# Designing a minibinder for a Bacillales reverse transcriptase domain-containing protein

The surface this binder covers is almost entirely helical, with leucine, valine and phenylalanine side chains set among charged and polar ones. It belongs to a reverse transcriptase domain-containing protein from Bacillales, and the sequence shown may be just one domain. The binder has 63 residues, arranged as an N-terminal loop and two helices.

Target sequence: MKDRVAQMATKMIIEPIFEADFHDCSFGFRPKRNAHQAIARIRKASKKCFWVVDVDIQGYFDNINQVKLMKLLEQRISDRRVLKLIRKWLEAGIMEEGNIRNTVTGTPQGGVISPLLANIYLNTMDRLWEKKFKHLGELIRYADDYVIMCKSKQQALDSIQVIQSIMGKLDLSINRDKSKLINLWNDIDGFDFLGFHNRKLPIRRKGGNTLYVMAHIPKKNAMKKMRAKIKAYTAPRNKLYLDIRELVKV

Starting binder: MDFTDKIVFDLSELRFFLRILKREYRTLMADDSEENKEEKERKAKELEKMIKEVEEEIKEFEQ

Computed backbone of the complex, before any changes:
């Protein structure tokens, strides 16, 4: 439709401007960034940080404050025609949950700019965390999904309260029933993030020492396919990640 | 103007942040490990600066 073309043209103009502002902790809906990179960042952080705060934002897309989003856009964009188009799309509901799903699946009714707008809004959280709260833990975000990797339980508990305070300033709330606090050593089942189950697994090294690495286990029927491929291949056990895509490349 | 500079926290939030920062500082200073002394000093100075900034914001509420 003509509206998709206008959104694409607008995205092409503004995306480079906001990409310069975006924090390195954000991996979702960005050029040259993907879920594997977020998982790799979690693996690196898990070497020292065993407390995980898995945050669920209650109805994120439906609860974005359009006035605040426009103010964020106006900080970098002076062209009134661009701002008027974006305001029109926001008023038409481009950020509603159903419309975001259409955009992600690429259906004809989905817009193309709403994932960028969603990242612009939450970048406020990323920047504030880096500016004032990075000592509590490492933030890793993929769109509206994110975790805080912390060294201690107290840091994780403090992080939950700080997150609630910041979300309040953005007119958002966390879903306490779906948000989780996990210890990777004590909660043997780990946590779910980006379609993977993430947990520590022991492996034996040369010399008899046990090393613990993060495993990223696909949640669907990929485990059945992975077991069949393990039988067919020989691979170094200390390189075995339960990520189906890495395993199939042996 | 960064939008994060326009976020205003109330007095109870600032007092909570101050408690967090002081706890982090005490934990850092109590760490007797033989890790990099320069890194520990750098982190300590960063925390001291943050504590001072929050204390100054609290003073503005108390007049």
């Amino acid at each position: 439709m003509k509206d998709r073309v206008a959104q694409m043209a607008t995205k092409m103009i503004i995306e480079p401007i906001f990409e310069a502002d975006f924090h390195d902790c954000s991996f979702g809906f960005r050029p040259k960034r993907n879920a594997h990179q977020a998982i790799a960042r979690i693996r690196k952080a898990s070497k020292k940080c065993f407390w995980v705060v898995d945050v669920d934002i209650q109805g994120y897309f439906d609860n974005i404050n359009q006035v605040k989003l426009m103010k964020l856009l106006e900080q970098r964009i002076s062209d009134r025609r661009v701002l008027k188009l974006i305001r029109k799309w926001l008023e038409a509901g481009i950020m509603e949950e159903g419309n975001i799903r259409n955009t992600v699946t690429g259906t004809p009714q989905g817009g193309v700019i709403s994932p960028l707008l969603a990242n612009i809004y939450l970048n406020t959280m990323d920047r504030l965390w880096e500016k004032k709260f990075k000592h509590l833990g490492e933030l890793i975000r993929y769109a509206d999904d994110y975790v805080i990797m912390c060294k201690s339980k107290q840091q994780a508990l403090d992080s939950i309260q700080v997150i609630q305070s910041i979300m309040g300033k953005l007119d958002l709330s966390i879903n306490r029933d779906k948000s989780k606090l996990i210890n990777l050593w004590n909660d043997i089942d780990g946590f779910d993030f980006l379609g993977f189950h993430n947990r520590k697994l022991p492996i034996r090294r040369k010399g008899g020492n046990t090393l613990y690495v993060m495993a990223h286990i696909p949640k669907k029927n990929a485990m059945k396919k992975m077991r069949a491929k393990i039988k067919a291949y020989t691979a170094p056990r200390n390189k075995l990640y339960l990520d189906i895509r890495e395993l199939v490349k042996v | 103007m960064d939008f994060t500079d326009k976020i205003v926290f109330d007095l109870s939030e600032l007092r909570f942040f101050l408690r967090i920062l002081k706890r982090e500082y005490r934990t850092l200073m109590a760490d007797d490990s033989e890790e990099n002394k320069e890194e520990k000093e750098r982190k300590a100075k960063e925390l001291e600066k943050m504590i001072k900034e929050v204390e100054e914001e609290i003073k503005e509420f108390e007049q």

Nothing here has been measured: every structure and every effect on binding comes from a computer prediction. Substitutions are always in the binder. Each mutant is made from the current lead, initially the starting design, and compared with it. Its substitutions are kept only if it becomes the new lead.

## The first helix

Binder Phe17 rests against target Phe133 and Val162. What does Phe17→Leu do?

Prediction: It is expected to hurt badly, and the mutant cannot be placed reliably on the target. Leucine is hydrophobic too, but probably lacks the reach and flat face needed to cover this patch.

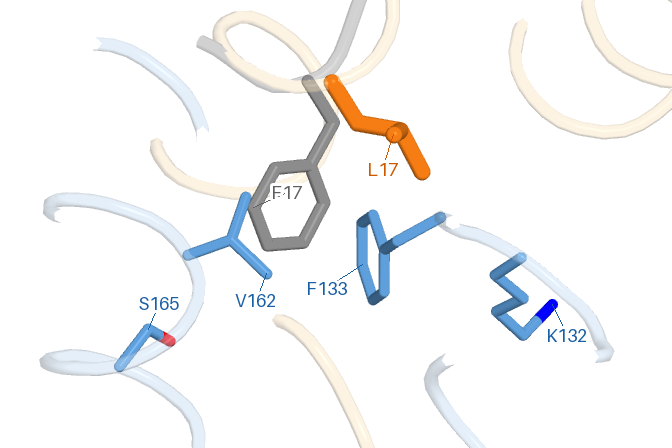
Phe17→Leu near target Phe133 and Val162, with the old side chain in gray, the new one in orange and target residues in blue. These views use one predicted model apiece and draw its polar contacts as dashes; the discussion ignores those that don't recur across predictions.

Binder Arg23 lies along target Gln154 and forms a salt bridge with target Asp158. How does Arg23→Tyr fare?

Prediction: Predicted affinity decreases sharply, leaving the binding mode uncertain. Tyrosine has no positive charge to offer the aspartate, a likely cause.

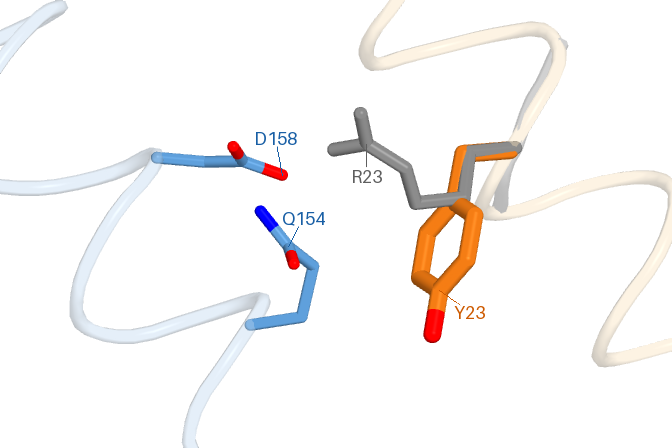
Arg23→Tyr laid onto the earlier pose, beside target Gln154 and Asp158.

Binder Asp5 pairs with target Lys131. Binder Glu24 touches target His135, Leu136 and Gln155, hydrogen bonds to that glutamine, and sits near the like charge of target Asp158. What follows from Asp5→Glu/Glu24→Trp?

Prediction: The pair is predicted to be very damaging, and no dependable complex emerges. Tryptophan would ease the charge repulsion but may be too bulky, while Glu5 keeps its charge at a different reach. Either could be responsible.

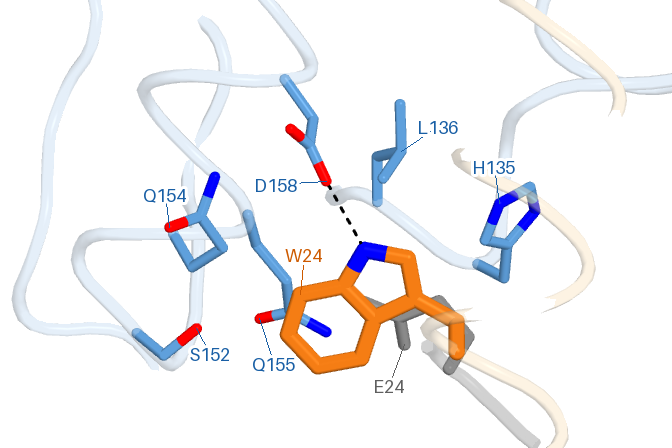
Glu24→Trp among target His135, Leu136, Gln155 and Asp158.

## The N-terminal loop and positions along the helices

In the loop, binder Phe3 leans on target Leu72 and Thr124. What is the effect of Phe3→Met?

Prediction: Predicted affinity increases greatly, and this mutant becomes the current lead. Met3 keeps only the contact with Leu72, so added contacts do not explain the gain. A flexible hydrophobic chain may settle here more easily than a rigid ring.

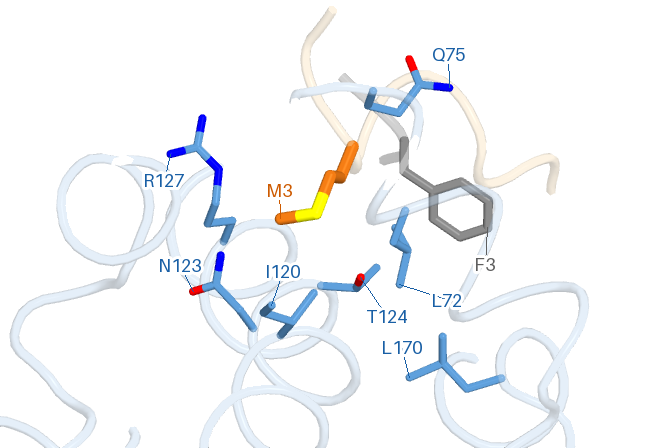
Phe3→Met near target Leu72, Gln75 and Thr124.

Binder Thr27, in the first helix, has no lasting contact with the target. Does Thr27→Val matter?

Prediction: It is expected to hurt. Val27 also stays clear of the target, so the contacts offer no explanation.

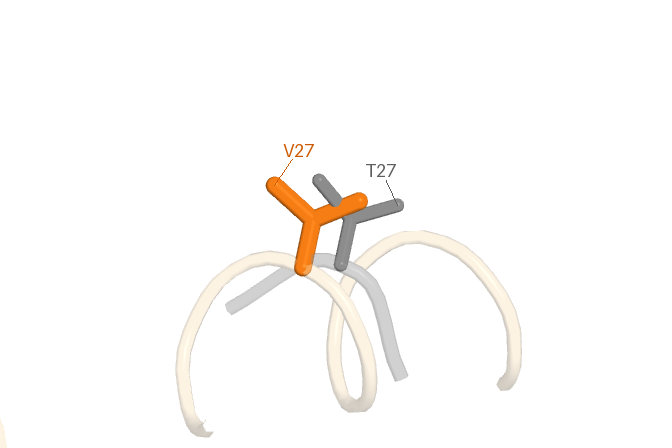
Thr27→Val, with no target residue close enough to draw.

Binder Asp5, Glu13 and Glu57 form salt bridges with target Lys131, Lys169 and Lys132, respectively. Glu13 also hydrogen bonds to target Ser165, and binder Lys43 lies near the like charge of target Lys151. What about Asp5→Glu/Glu13→Gly/Lys43→Arg/Glu57→His?

Prediction: The combination is predicted to be severely damaging, with no trustworthy placement of the binder. It removes two acids that face lysines and puts a flexible glycine in a helix. Both are plausible costs, but no single substitution can be blamed.

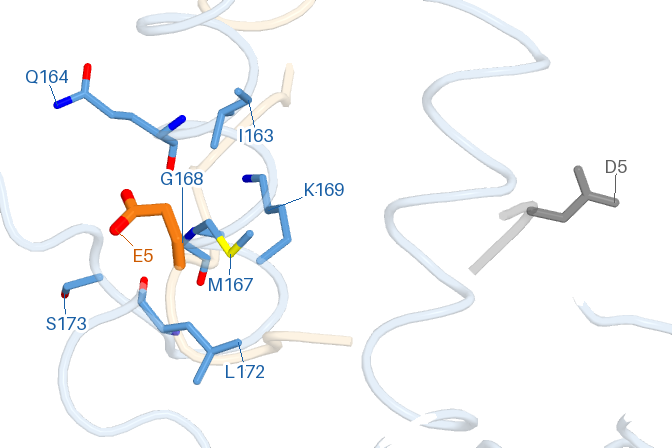
Asp5→Glu laid onto the earlier pose, with target Gln164, Met167 and Lys169 among the residues drawn.

What happens with Asp5→Ser alone, at the residue that pairs with target Lys131?

Prediction: Predicted affinity decreases steeply, and the docking becomes unreliable. Serine cannot form the salt bridge. Both mutants carrying Glu5 also fare poorly, so aspartate's length may matter along with its charge, although those mutants have other changes.

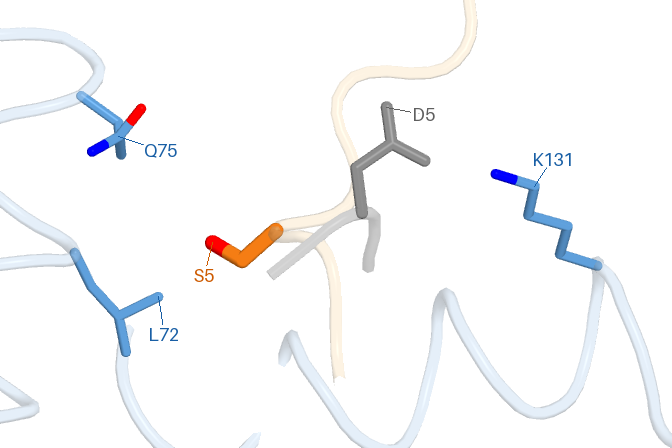
Asp5→Ser laid onto the earlier pose, with target Leu72, Gln75 and Lys131.

Binder Met1 now makes a backbone hydrogen bond to target Arg76. How does Met1→Gln affect binding?

Prediction: It is expected to hurt a great deal, and the model finds no convincing arrangement. Glutamine could make the same backbone bond, so that contact does not account for the loss.

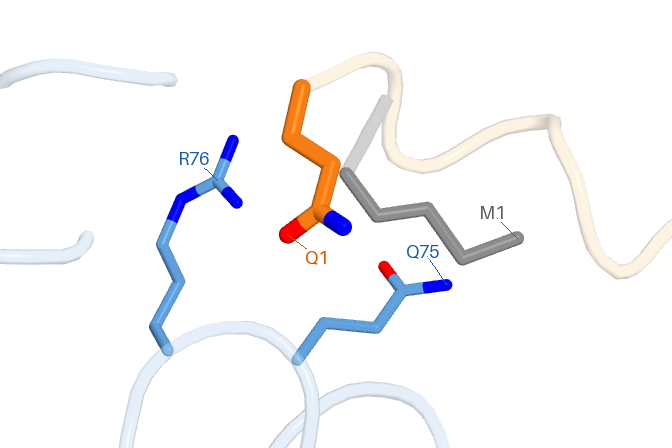
Met1→Gln beside target Gln75 and Arg76.

## Around target His135 and the binder's N terminus

Binder Leu21 touches target His135, while binder Met50, in the second helix, only grazes target Lys131, Lys132 and His135. What comes of Leu21→Phe/Met50→Leu?

Prediction: The pair is predicted to be advantageous and becomes the current lead. Phe21 reaches target Phe133 as well as His135, and Leu50 settles against Lys132. Binder Glu46 and Glu57 lose their salt bridges to target Lys134 and Lys132, while binder Lys43 is no longer close to target Lys151. Better nonpolar packing may outweigh the lost bridges, though neither substitution is tested alone.

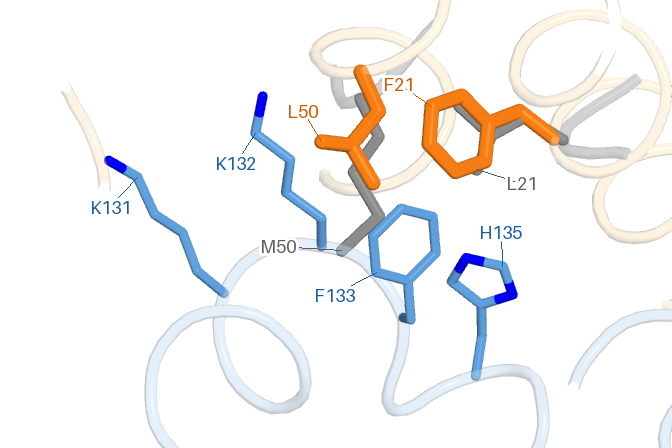
Leu21→Phe/Met50→Leu next to target Lys131, Lys132, Phe133 and His135.

In this lead, binder Met1 merely brushes target Gln75 and Arg76. What does Met1→Gln do in this setting?

Prediction: Again predicted affinity decreases sharply. The binder shifts on the target, and Gln1 holds no stable contact. The slight contacts of Met1 hardly explain so large an effect, which may involve the arrangement of the whole loop.

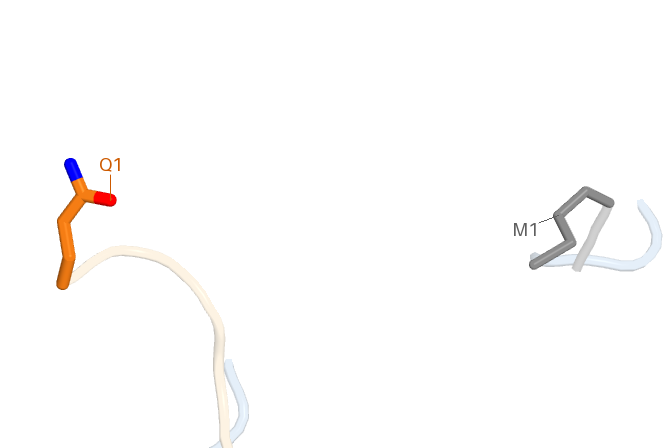
Met1→Gln with the old binder laid onto the new pose, and no target residue close enough to draw.

Binder Glu24 still meets target His135, Leu136 and Gln155, and binder Glu46 just skims target Lys134. What is the result of Glu24→Tyr/Glu46→Ser?

Prediction: This mutant is expected to hurt binding. Tyr24 touches only His135, giving up Leu136 and the hydrogen bond to Gln155, and Ser46 has no regular partner. Together with the Trp24 mutant, this suggests that rings suit position 24 poorly, although each comes with a second substitution.

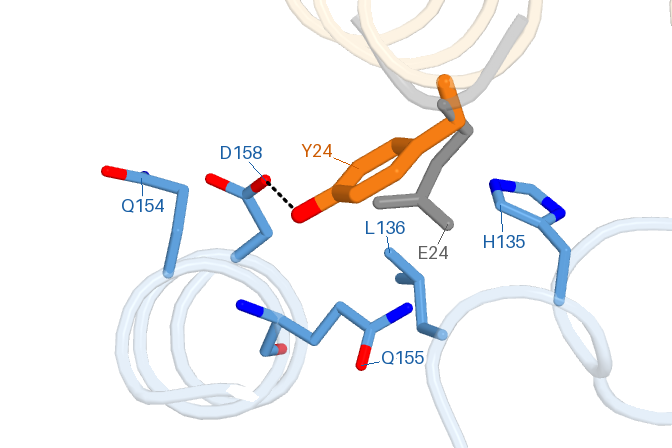
Glu24→Tyr near target His135, Leu136, Gln155 and Asp158.

## Facing target Gln161

Binder Phe16 lies against target Gln161. What difference does the added hydroxyl of Phe16→Tyr make?

Prediction: The substitution is predicted to be highly damaging, and the binder's position cannot be determined with confidence. The longer, more polar ring may be hard to accommodate here.

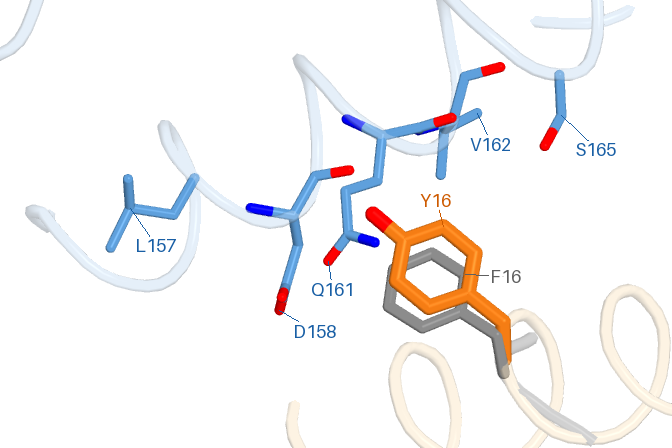
Phe16→Tyr laid onto the earlier pose, near target Asp158, Gln161 and Val162.

And Phe16→Tyr/Glu46→Pro, which changes both the contact with target Gln161 and the glancing one with target Lys134?

Prediction: A large decrease in affinity is predicted. Tyr16 keeps Gln161 and gains a hydrogen bond to target Asp158, while Pro46 holds no contact. Elsewhere, binder Glu13 loses its packing against target Ser165, and binder Lys43 again approaches target Lys151. Proline may disturb the second helix, but Tyr16 is costly even alone. A new hydrogen bond need not mean a better design.

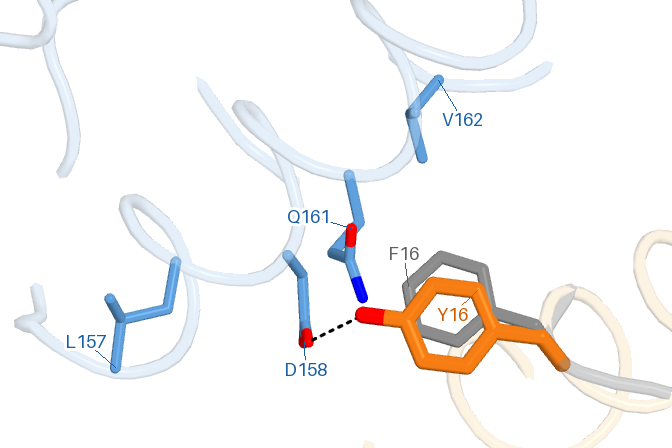
Phe16→Tyr with target Leu157, Asp158, Gln161 and Val162.

Binder Met1 brushes target Gln75 and Arg76, binder Lys6 grazes target Gln75, and binder Phe16 touches target Gln161. Binder Val54 has no consistent partner. How does Met1→Gln/Lys6→Gly/Phe16→Leu/Val54→Thr compare?

Prediction: Predicted affinity increases, and all four substitutions pass into the current lead. Gln1 makes a backbone hydrogen bond to Arg76 and Leu16 retains Gln161, while Gly6 and Thr54 make no steady contacts. Binder Met3 gains target Phe18, Asp21 and Arg76, and binder Asp5 loses its bridge to target Lys131.

Glycine may let the loop rearrange and seat Met3 more fully, but no substitution can be credited separately. The effect of Gln1, so harmful alone in the predictions, appears to depend on its companions, and the need for the Asp5 bridge may as well.

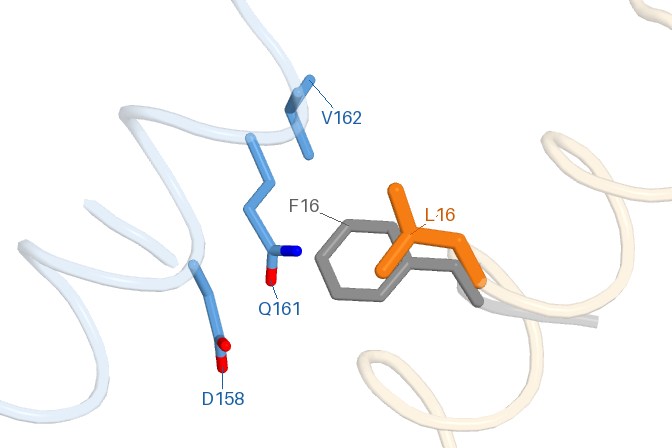
Phe16→Leu beside target Asp158, Gln161 and Val162.

## The patches at target Phe133 and Leu72

Binder Phe21 now contacts target Lys132, Phe133 and His135. What does Phe21→Tyr bring?

Prediction: It is predicted to be tolerated, with about the same affinity, and the lead stays as it is. Tyr21 keeps Phe133 and His135 and hydrogen bonds to the backbone of Lys132. Binder Glu57, which has regained its salt bridge to Lys132 in the lead, loses it again. The gain and loss may cancel.

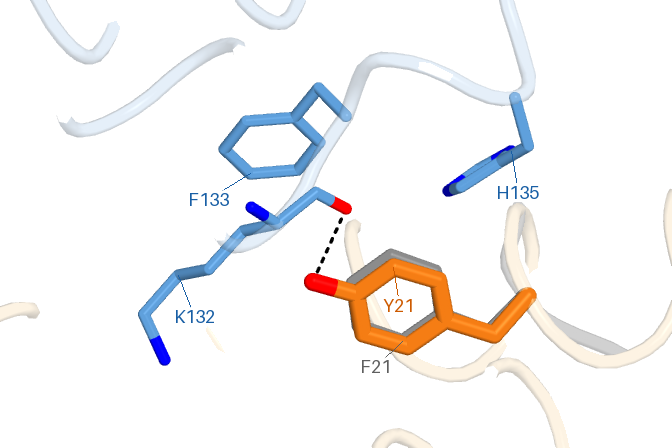
Phe21→Tyr against target Lys132, Phe133 and His135.

Binder Met3 nestles among target Phe18, Asp21, Leu72, Gln75 and Arg76. How does Met3→Ile fare?

Prediction: Predicted affinity is essentially unchanged, so Met3 is retained. Ile3 lies against target Asn123 and Arg127 instead. This region seems to offer more than one resting place for an aliphatic side chain.

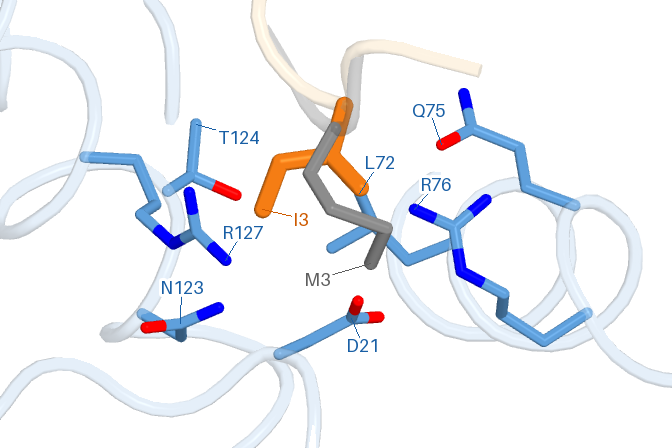
Met3→Ile with target Leu72, Arg76, Asn123 and Arg127.

## The whole interface

The best design carries Met1→Gln/Phe3→Met/Lys6→Gly/Phe16→Leu/Leu21→Phe/Met50→Leu/Val54→Thr. It is predicted to bind far better than the starting design, and its interface is modelled with confidence.

Final binder: QDMTDGIVFDLSELRLFLRIFKREYRTLMADDSEENKEEKERKAKELEKLIKETEEEIKEFEQ

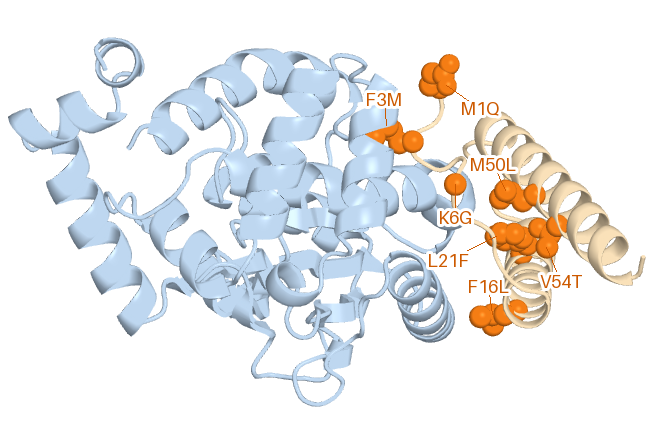
The final complex, with the target in pale blue, the binder in pale orange and side chains that differ from the start as orange spheres.

The predictions favor a nonpolar center on the binder's first helix. Phe17 covers target Phe133 and Val162, Ile20 meets target Leu136, and phenylalanine or tyrosine at 21 spans target Phe133 and His135. Position 16 accommodates phenylalanine, or leucine in the final combination. From the second helix, binder Leu47 and Leu50 contact target His135 and Lys132.

Around that center, the predictions favor matching charges and hydrogen bonds: binder Arg23 with target Asp158, binder Glu24 with target Gln155, and binder Glu13 with target Ser165 and Lys169. The evidence is most direct for Arg23, the only one of these changed alone.

In the loop, binder position 3 does best with methionine or isoleucine. An acid near target Lys131 recurs, supplied first by binder Asp5 and finally by binder Asp2. Binder Ile7, Val8 and Phe9 also meet target Lys169, though they are never varied.

The predictions argue against leucine at binder position 17, tyrosine at 16 or 23, valine at 27 and, less certainly, large rings at 24. They also disfavor introducing Ser5 or Gln1 alone, and suggest judging any loop substitution together with its neighbors.